Mutating a nanobody against a DUF7660 domain-containing protein

The nanobody covered a largely helical surface of its target, a DUF7660 domain-containing protein from Bacillales. This surface took in the N-terminus, a partly charged first helix, and aromatic, aliphatic and polar side chains from later in the chain.

Target sequence: MELYGRVENIKSREDLIKFINYFRKDLQSNGAEWKNVTLADYLEAMEAWVTDMDGYYVNNNEIPPKQPSWKIIADILIASSMYE

Starting nanobody: QVQLVESGGALVQPGGSLRLSCAASGFTVSSAIMRWYRQAPGKEREWVAGIDPGSGSPSYEDSVKGRFTISRDDARNTVYLQMNSLKPEDTAVYYCAKHEGPLGIPGKKYWGQGTQVTVSS

Every structure and binding outcome here was predicted by computer, not measured. Residues are numbered sequentially along each chain, not by an antibody scheme. Each round made one binder mutation in the current lead, the best design up to that point, and was judged against it.

Round 1. K109H, in CDR3, ranked lower than the starting design. Binder K109 had hydrogen-bonded through its backbone to target N60. Histidine has the same backbone groups, and the mutant could not be placed reliably on the target, so the contacts left the loss unexplained.

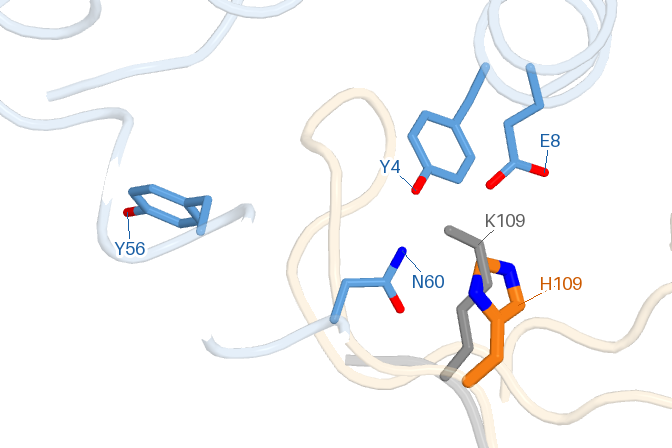
K109H near target Y4, E8, Y56 and N60, with the old side chain in gray, the new one in orange and target residues in blue. In every panel, a dashed line is a polar contact in that particular model; the discussion ignores those that don't recur across predictions.

Round 2. R35E, in CDR1, gave a poorer predicted binder. The arginine had formed a salt bridge with target E8, and the mutant had no dependable binding pose. Placing a negative charge beside that glutamate probably turned attraction into repulsion.

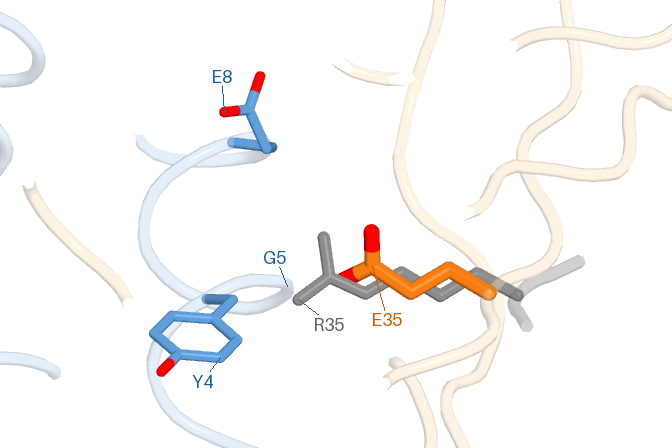
R35E beside target Y4, G5 and E8.

Round 3. S59G, in CDR2, was a predicted gain and became the current lead. Serine had rested against target E2, whereas glycine only grazed it. Removing the side chain may have let the binder's backbone settle more comfortably alongside the target's N-terminus.

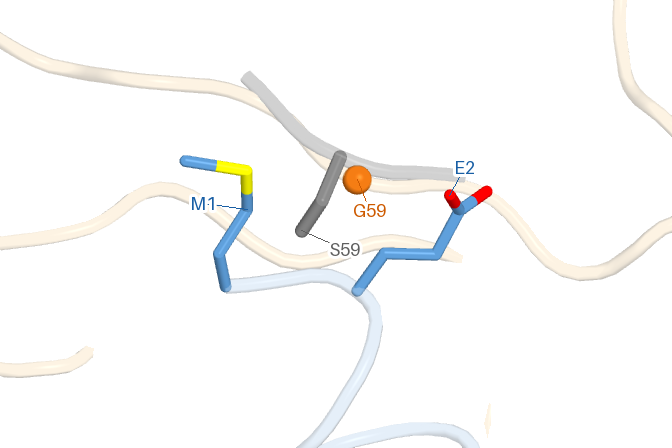
S59G with target M1 and E2.

Round 4. I105E, in CDR3, ranked lower. Isoleucine had lain against a hydrophobic patch made of target W49, Y56, A79, M82 and Y83. Glutamate gave up these contacts and formed a salt bridge with target K35 in a different pose. Burying a carboxylate is costly, which likely made it a poor match for the patch.

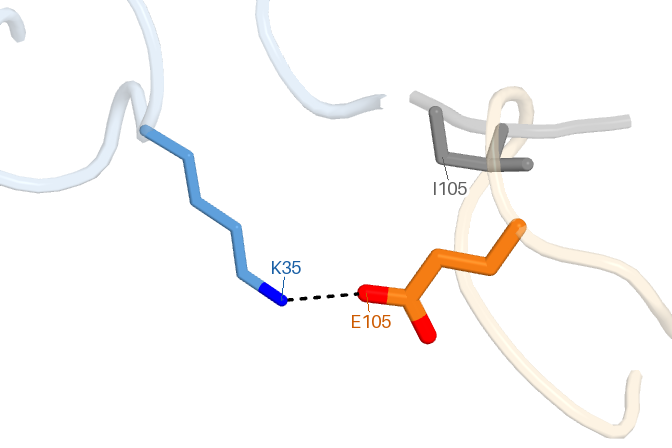
I105E and target K35, with the old binder superimposed on the new pose.

Round 5. D52Y, in CDR2, was a predicted loss. Like aspartate, tyrosine touched target M1 and hydrogen-bonded to its backbone. Elsewhere, binder I105 reached target Y4 and binder K109 paired with target E62, while target E2 lost both its salt bridge to binder K65 and its unfavorable closeness to binder D62. These mixed changes offered no clear cause, though the ring may have been too bulky.

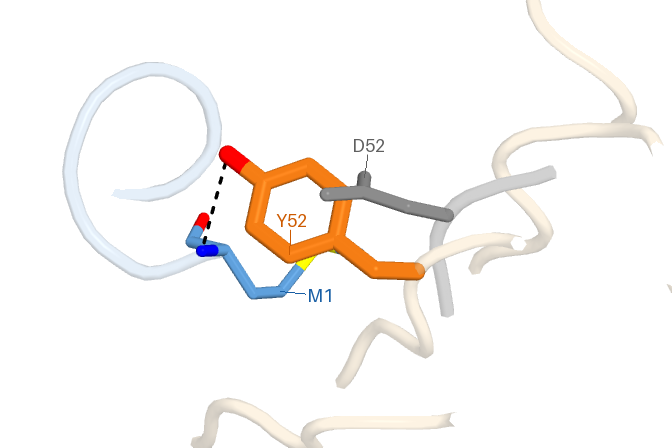
D52Y next to target M1.

Round 6. G104W, in CDR3, made a poorer predicted binder. Glycine had skimmed target Y4, I78 and A79. Tryptophan leaned on target M82, but binder I105 lost target A79, and binder K109 lost its backbone hydrogen bond to target N60. The large ring seemed to gain its contact by unsettling the rest of the loop.

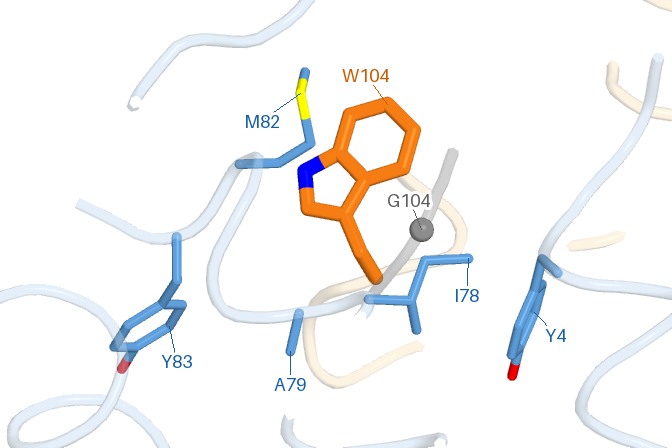
G104W among target Y4, I78, A79, M82 and Y83.

Round 7. G59P ranked far lower than the current lead. Proline made fuller contact with target E2 than glycine had, yet the salt bridge from binder R35 to target E8 disappeared, as did the hydrogen bond from binder D52 to target M1. Proline restricts the backbone and lacks an amide hydrogen, so together with round 3 this suggested that backbone fit mattered more here than side-chain contact.

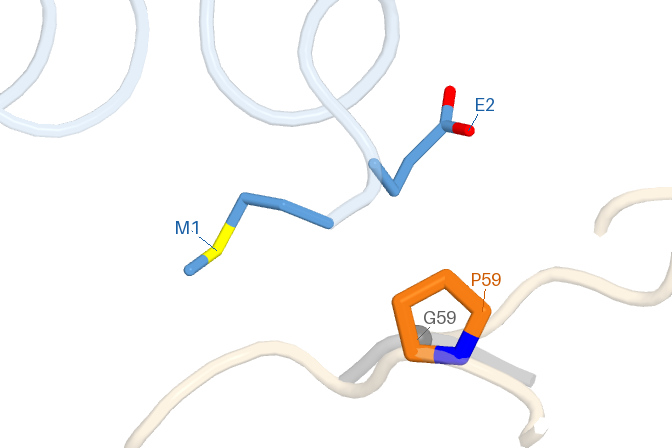
G59P with target M1 and E2.

Round 8. K109F brought a predicted loss. In the current lead, lysine made a salt bridge to target E8 as well as its backbone hydrogen bond to target N60. Phenylalanine kept only the backbone bond. Since the mostly neutral histidine had also ranked lower, the positive charge was probably useful.

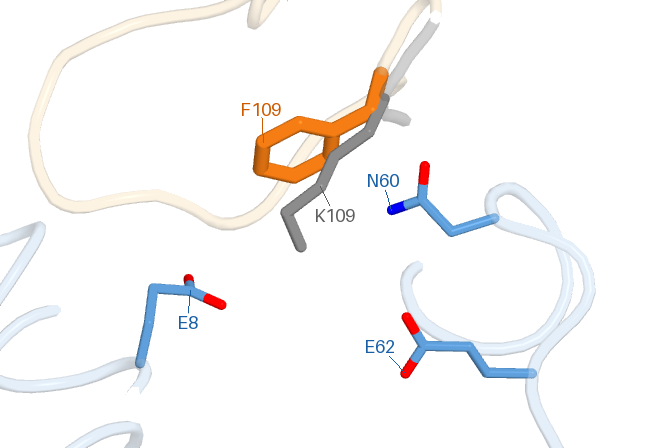
K109F near target E8, N60 and E62.

Round 9. S57G, in CDR2, ranked lower. Neither residue contacted the target consistently. Binder D52 lost its hydrogen bond to target M1, however, and binder I105 traded target W49 for I78. The effect was presumably indirect, perhaps through a looser CDR2 loop.

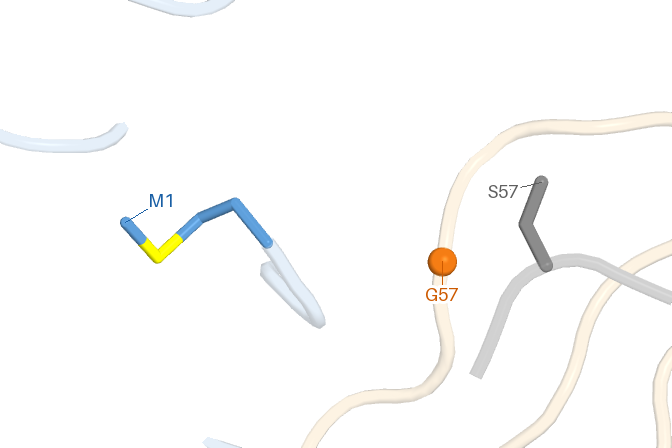
S57G and target M1.

Round 10. D52F produced a much poorer predicted binder. Phenylalanine still lay against target M1 but could not make aspartate's hydrogen bond to that residue's backbone. Tyrosine had kept the bond and suffered less, suggesting that a ring was unwelcome here and that a hydroxyl partly compensated.

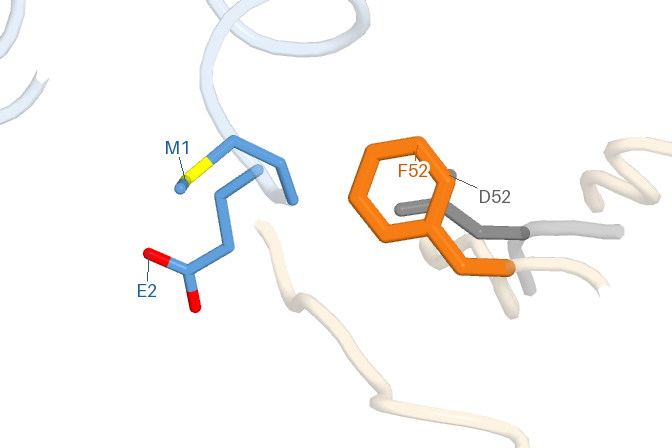
D52F beside target M1 and E2.

Round 11. P106I, in CDR3, ranked higher and joined S59G in the current lead. Proline had contacted only target W49, while isoleucine also reached A79, M82 and Y83. Binder I105 shifted from target W49 to Y4 and I78, and binder P102 met target M82. This broader hydrophobic coverage apparently outweighed the loss of the salt bridge and hydrogen bond that binder R35 and Y37 had made to target E8.

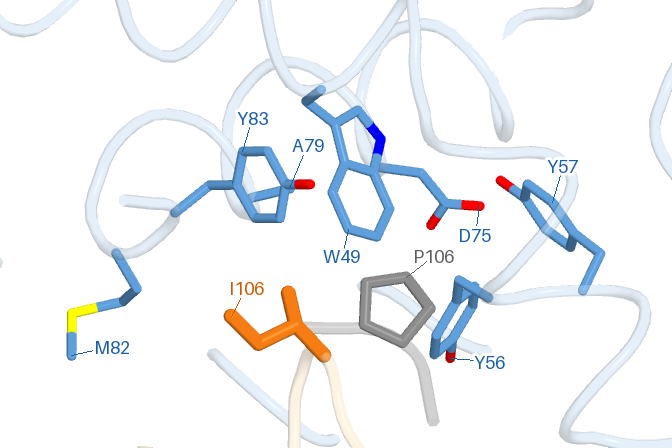
P106I with target residues including W49, A79, M82 and Y83.

Round 12. I105W was a predicted loss. Isoleucine now sat against target Y4, I78 and M82, whereas tryptophan contacted Y4, W49 and A79. Binder R35 regained its salt bridge to target E8, but binder I106 lost target A79 and Y83, and binder P102 lost target M82. The indole probably competed for surface that its neighbor already covered well.

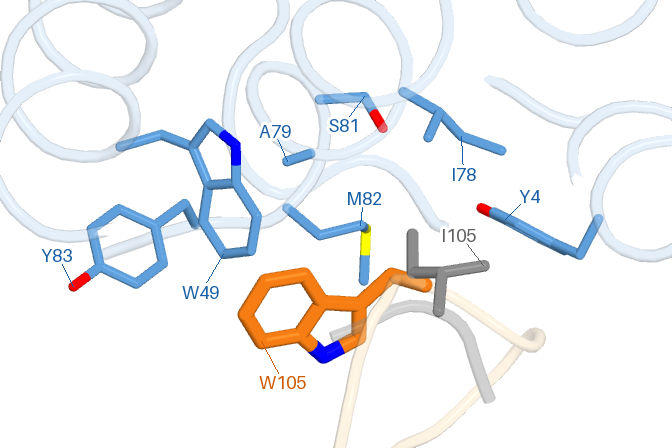
I105W among target residues including Y4, W49, I78, A79 and M82.

Round 13. I105F also ranked lower. Phenylalanine kept target I78 and added V7, D75 and A79, plus a backbone hydrogen bond to target Y56, but it left target Y4 and M82. The new contacts may have been worth less than the ones that isoleucine had made.

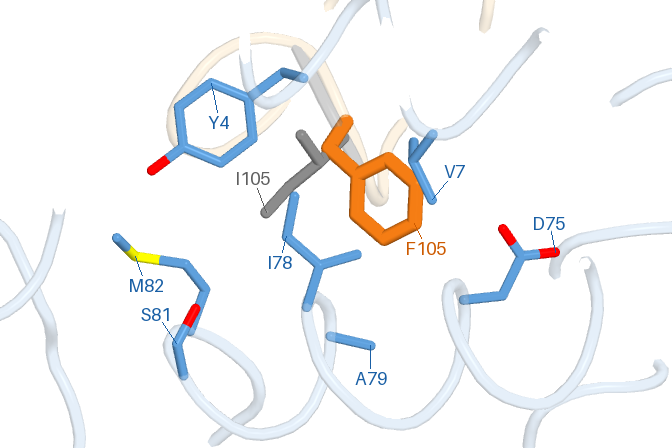
I105F with target residues including Y4, V7, D75, I78, A79 and M82.

Round 14. I105M gave a poorer predicted binder. Methionine held on to target Y4 and I78 but not M82, and binder W47 lost contact with target R6. Every replacement tried at this position had given up target M82, so isoleucine's compact, branched shape seemed to matter beyond its hydrophobicity.

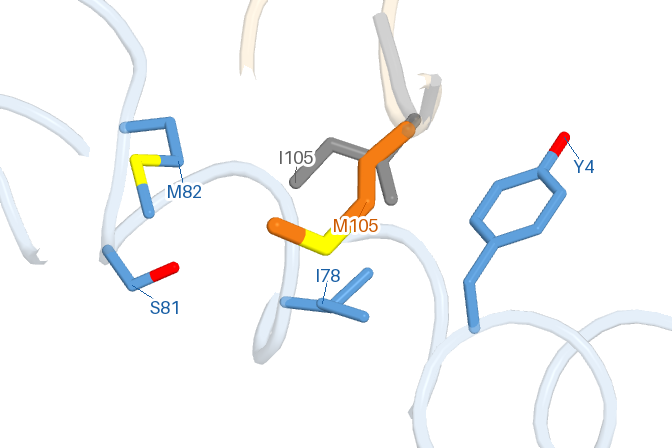
I105M near target Y4, I78, S81 and M82.

Round 15. D52S was a predicted gain and was carried forward with S59G and P106I. By this stage aspartate only brushed target M1, and serine made similarly faint contact with target E2. The larger changes lay elsewhere: binder R35 formed a salt bridge with target E2 and touched G5, and binder I33 also met target E2. Salt bridges from binder D62 to target R6 and from binder K65 to target E2 were lost. A small, uncharged residue may have let target E2 approach CDR1 without aspartate's repulsion or a ring's bulk.

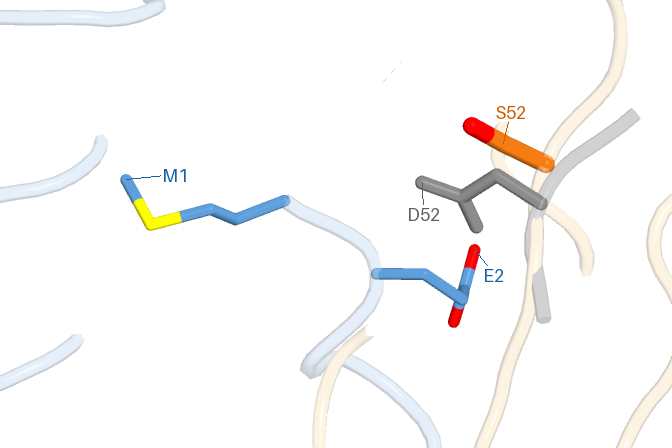
D52S beside target M1 and E2.

Round 16. G54N, in CDR2, left the ranking essentially unchanged and was not kept. Neither glycine nor asparagine had a lasting contact with the target, which fitted the neutral result, although binder I33 no longer rested on target E2.

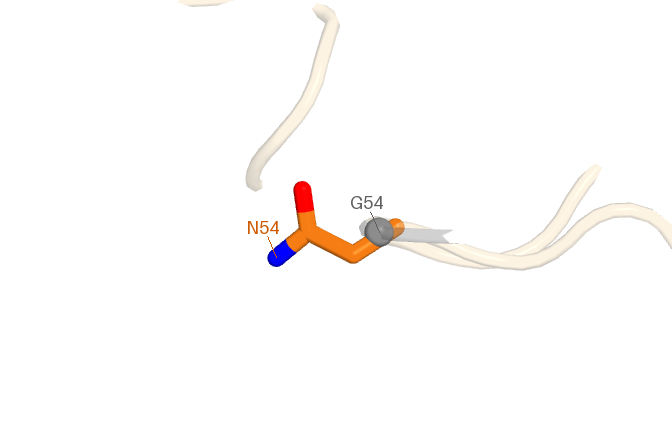
G54N, with no target residue close enough to be drawn.

Round 17. R35H caused a large predicted loss. Arginine had paired with target E2 while lying against Y4 and G5, but histidine merely grazed target M1. Binder I33, W47 and S57 lost their contacts with target E2, L3 and M1, respectively, although binder D62 regained its salt bridge to target R6. As in round 2, a long, positively charged side chain appeared important for holding this acidic region.

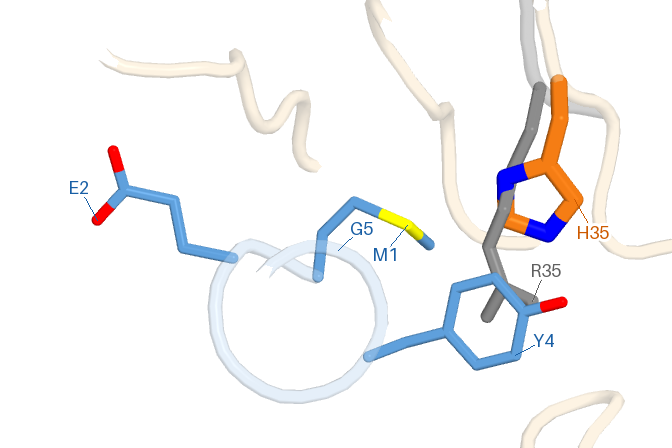
R35H near target M1, E2, Y4 and G5.

The best design overall came from round 15. It carried D52S, S59G and P106I and was a far better predicted binder than the starting nanobody, with a confidently modelled interface.

Final nanobody: QVQLVESGGALVQPGGSLRLSCAASGFTVSSAIMRWYRQAPGKEREWVAGISPGSGSPGYEDSVKGRFTISRDDARNTVYLQMNSLKPEDTAVYYCAKHEGPLGIIGKKYWGQGTQVTVSS

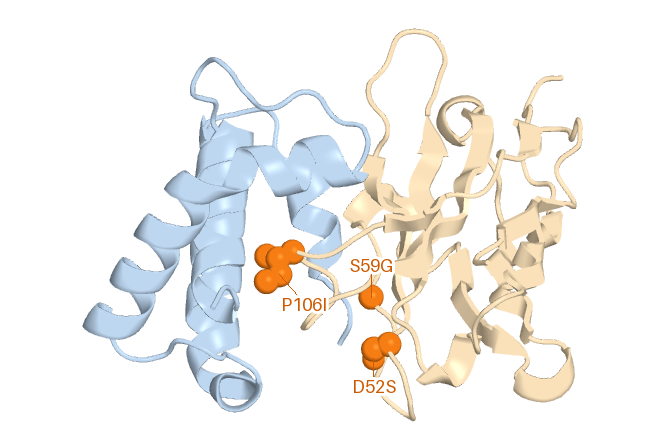
The whole final complex, with the target in pale blue, the binder in pale orange and the side chains that differ from the start as orange spheres.

Against this target, the predictions favored branched aliphatic side chains on the hydrophobic patch. Binder I105 covered target Y4, I78 and M82, and binder I106 covered target W49, A79, M82 and Y83, with binder P102 and L103 also meeting target M82. They also favored long, positive side chains facing the target's glutamates: binder R35 for target E2, and binder K109 for target E8 and E62. Hydrogen bonds from binder residues 107 to 109 to target Y56, N59 and N60 bordered the patch, while the binder's framework aromatics Y37 and W47 lay along the target's first helix.

Near the target's N-terminus, the predictions favored small binder residues, with serine at 52 and 57 and glycine at 59. The last two formed backbone-to-backbone hydrogen bonds with target E2. The binder changes they disfavored were aromatic rings at 52, 104 or 105, glutamate or methionine at 105, glycine at 57, proline at 59, and loss of the positive charge at 35 or 109.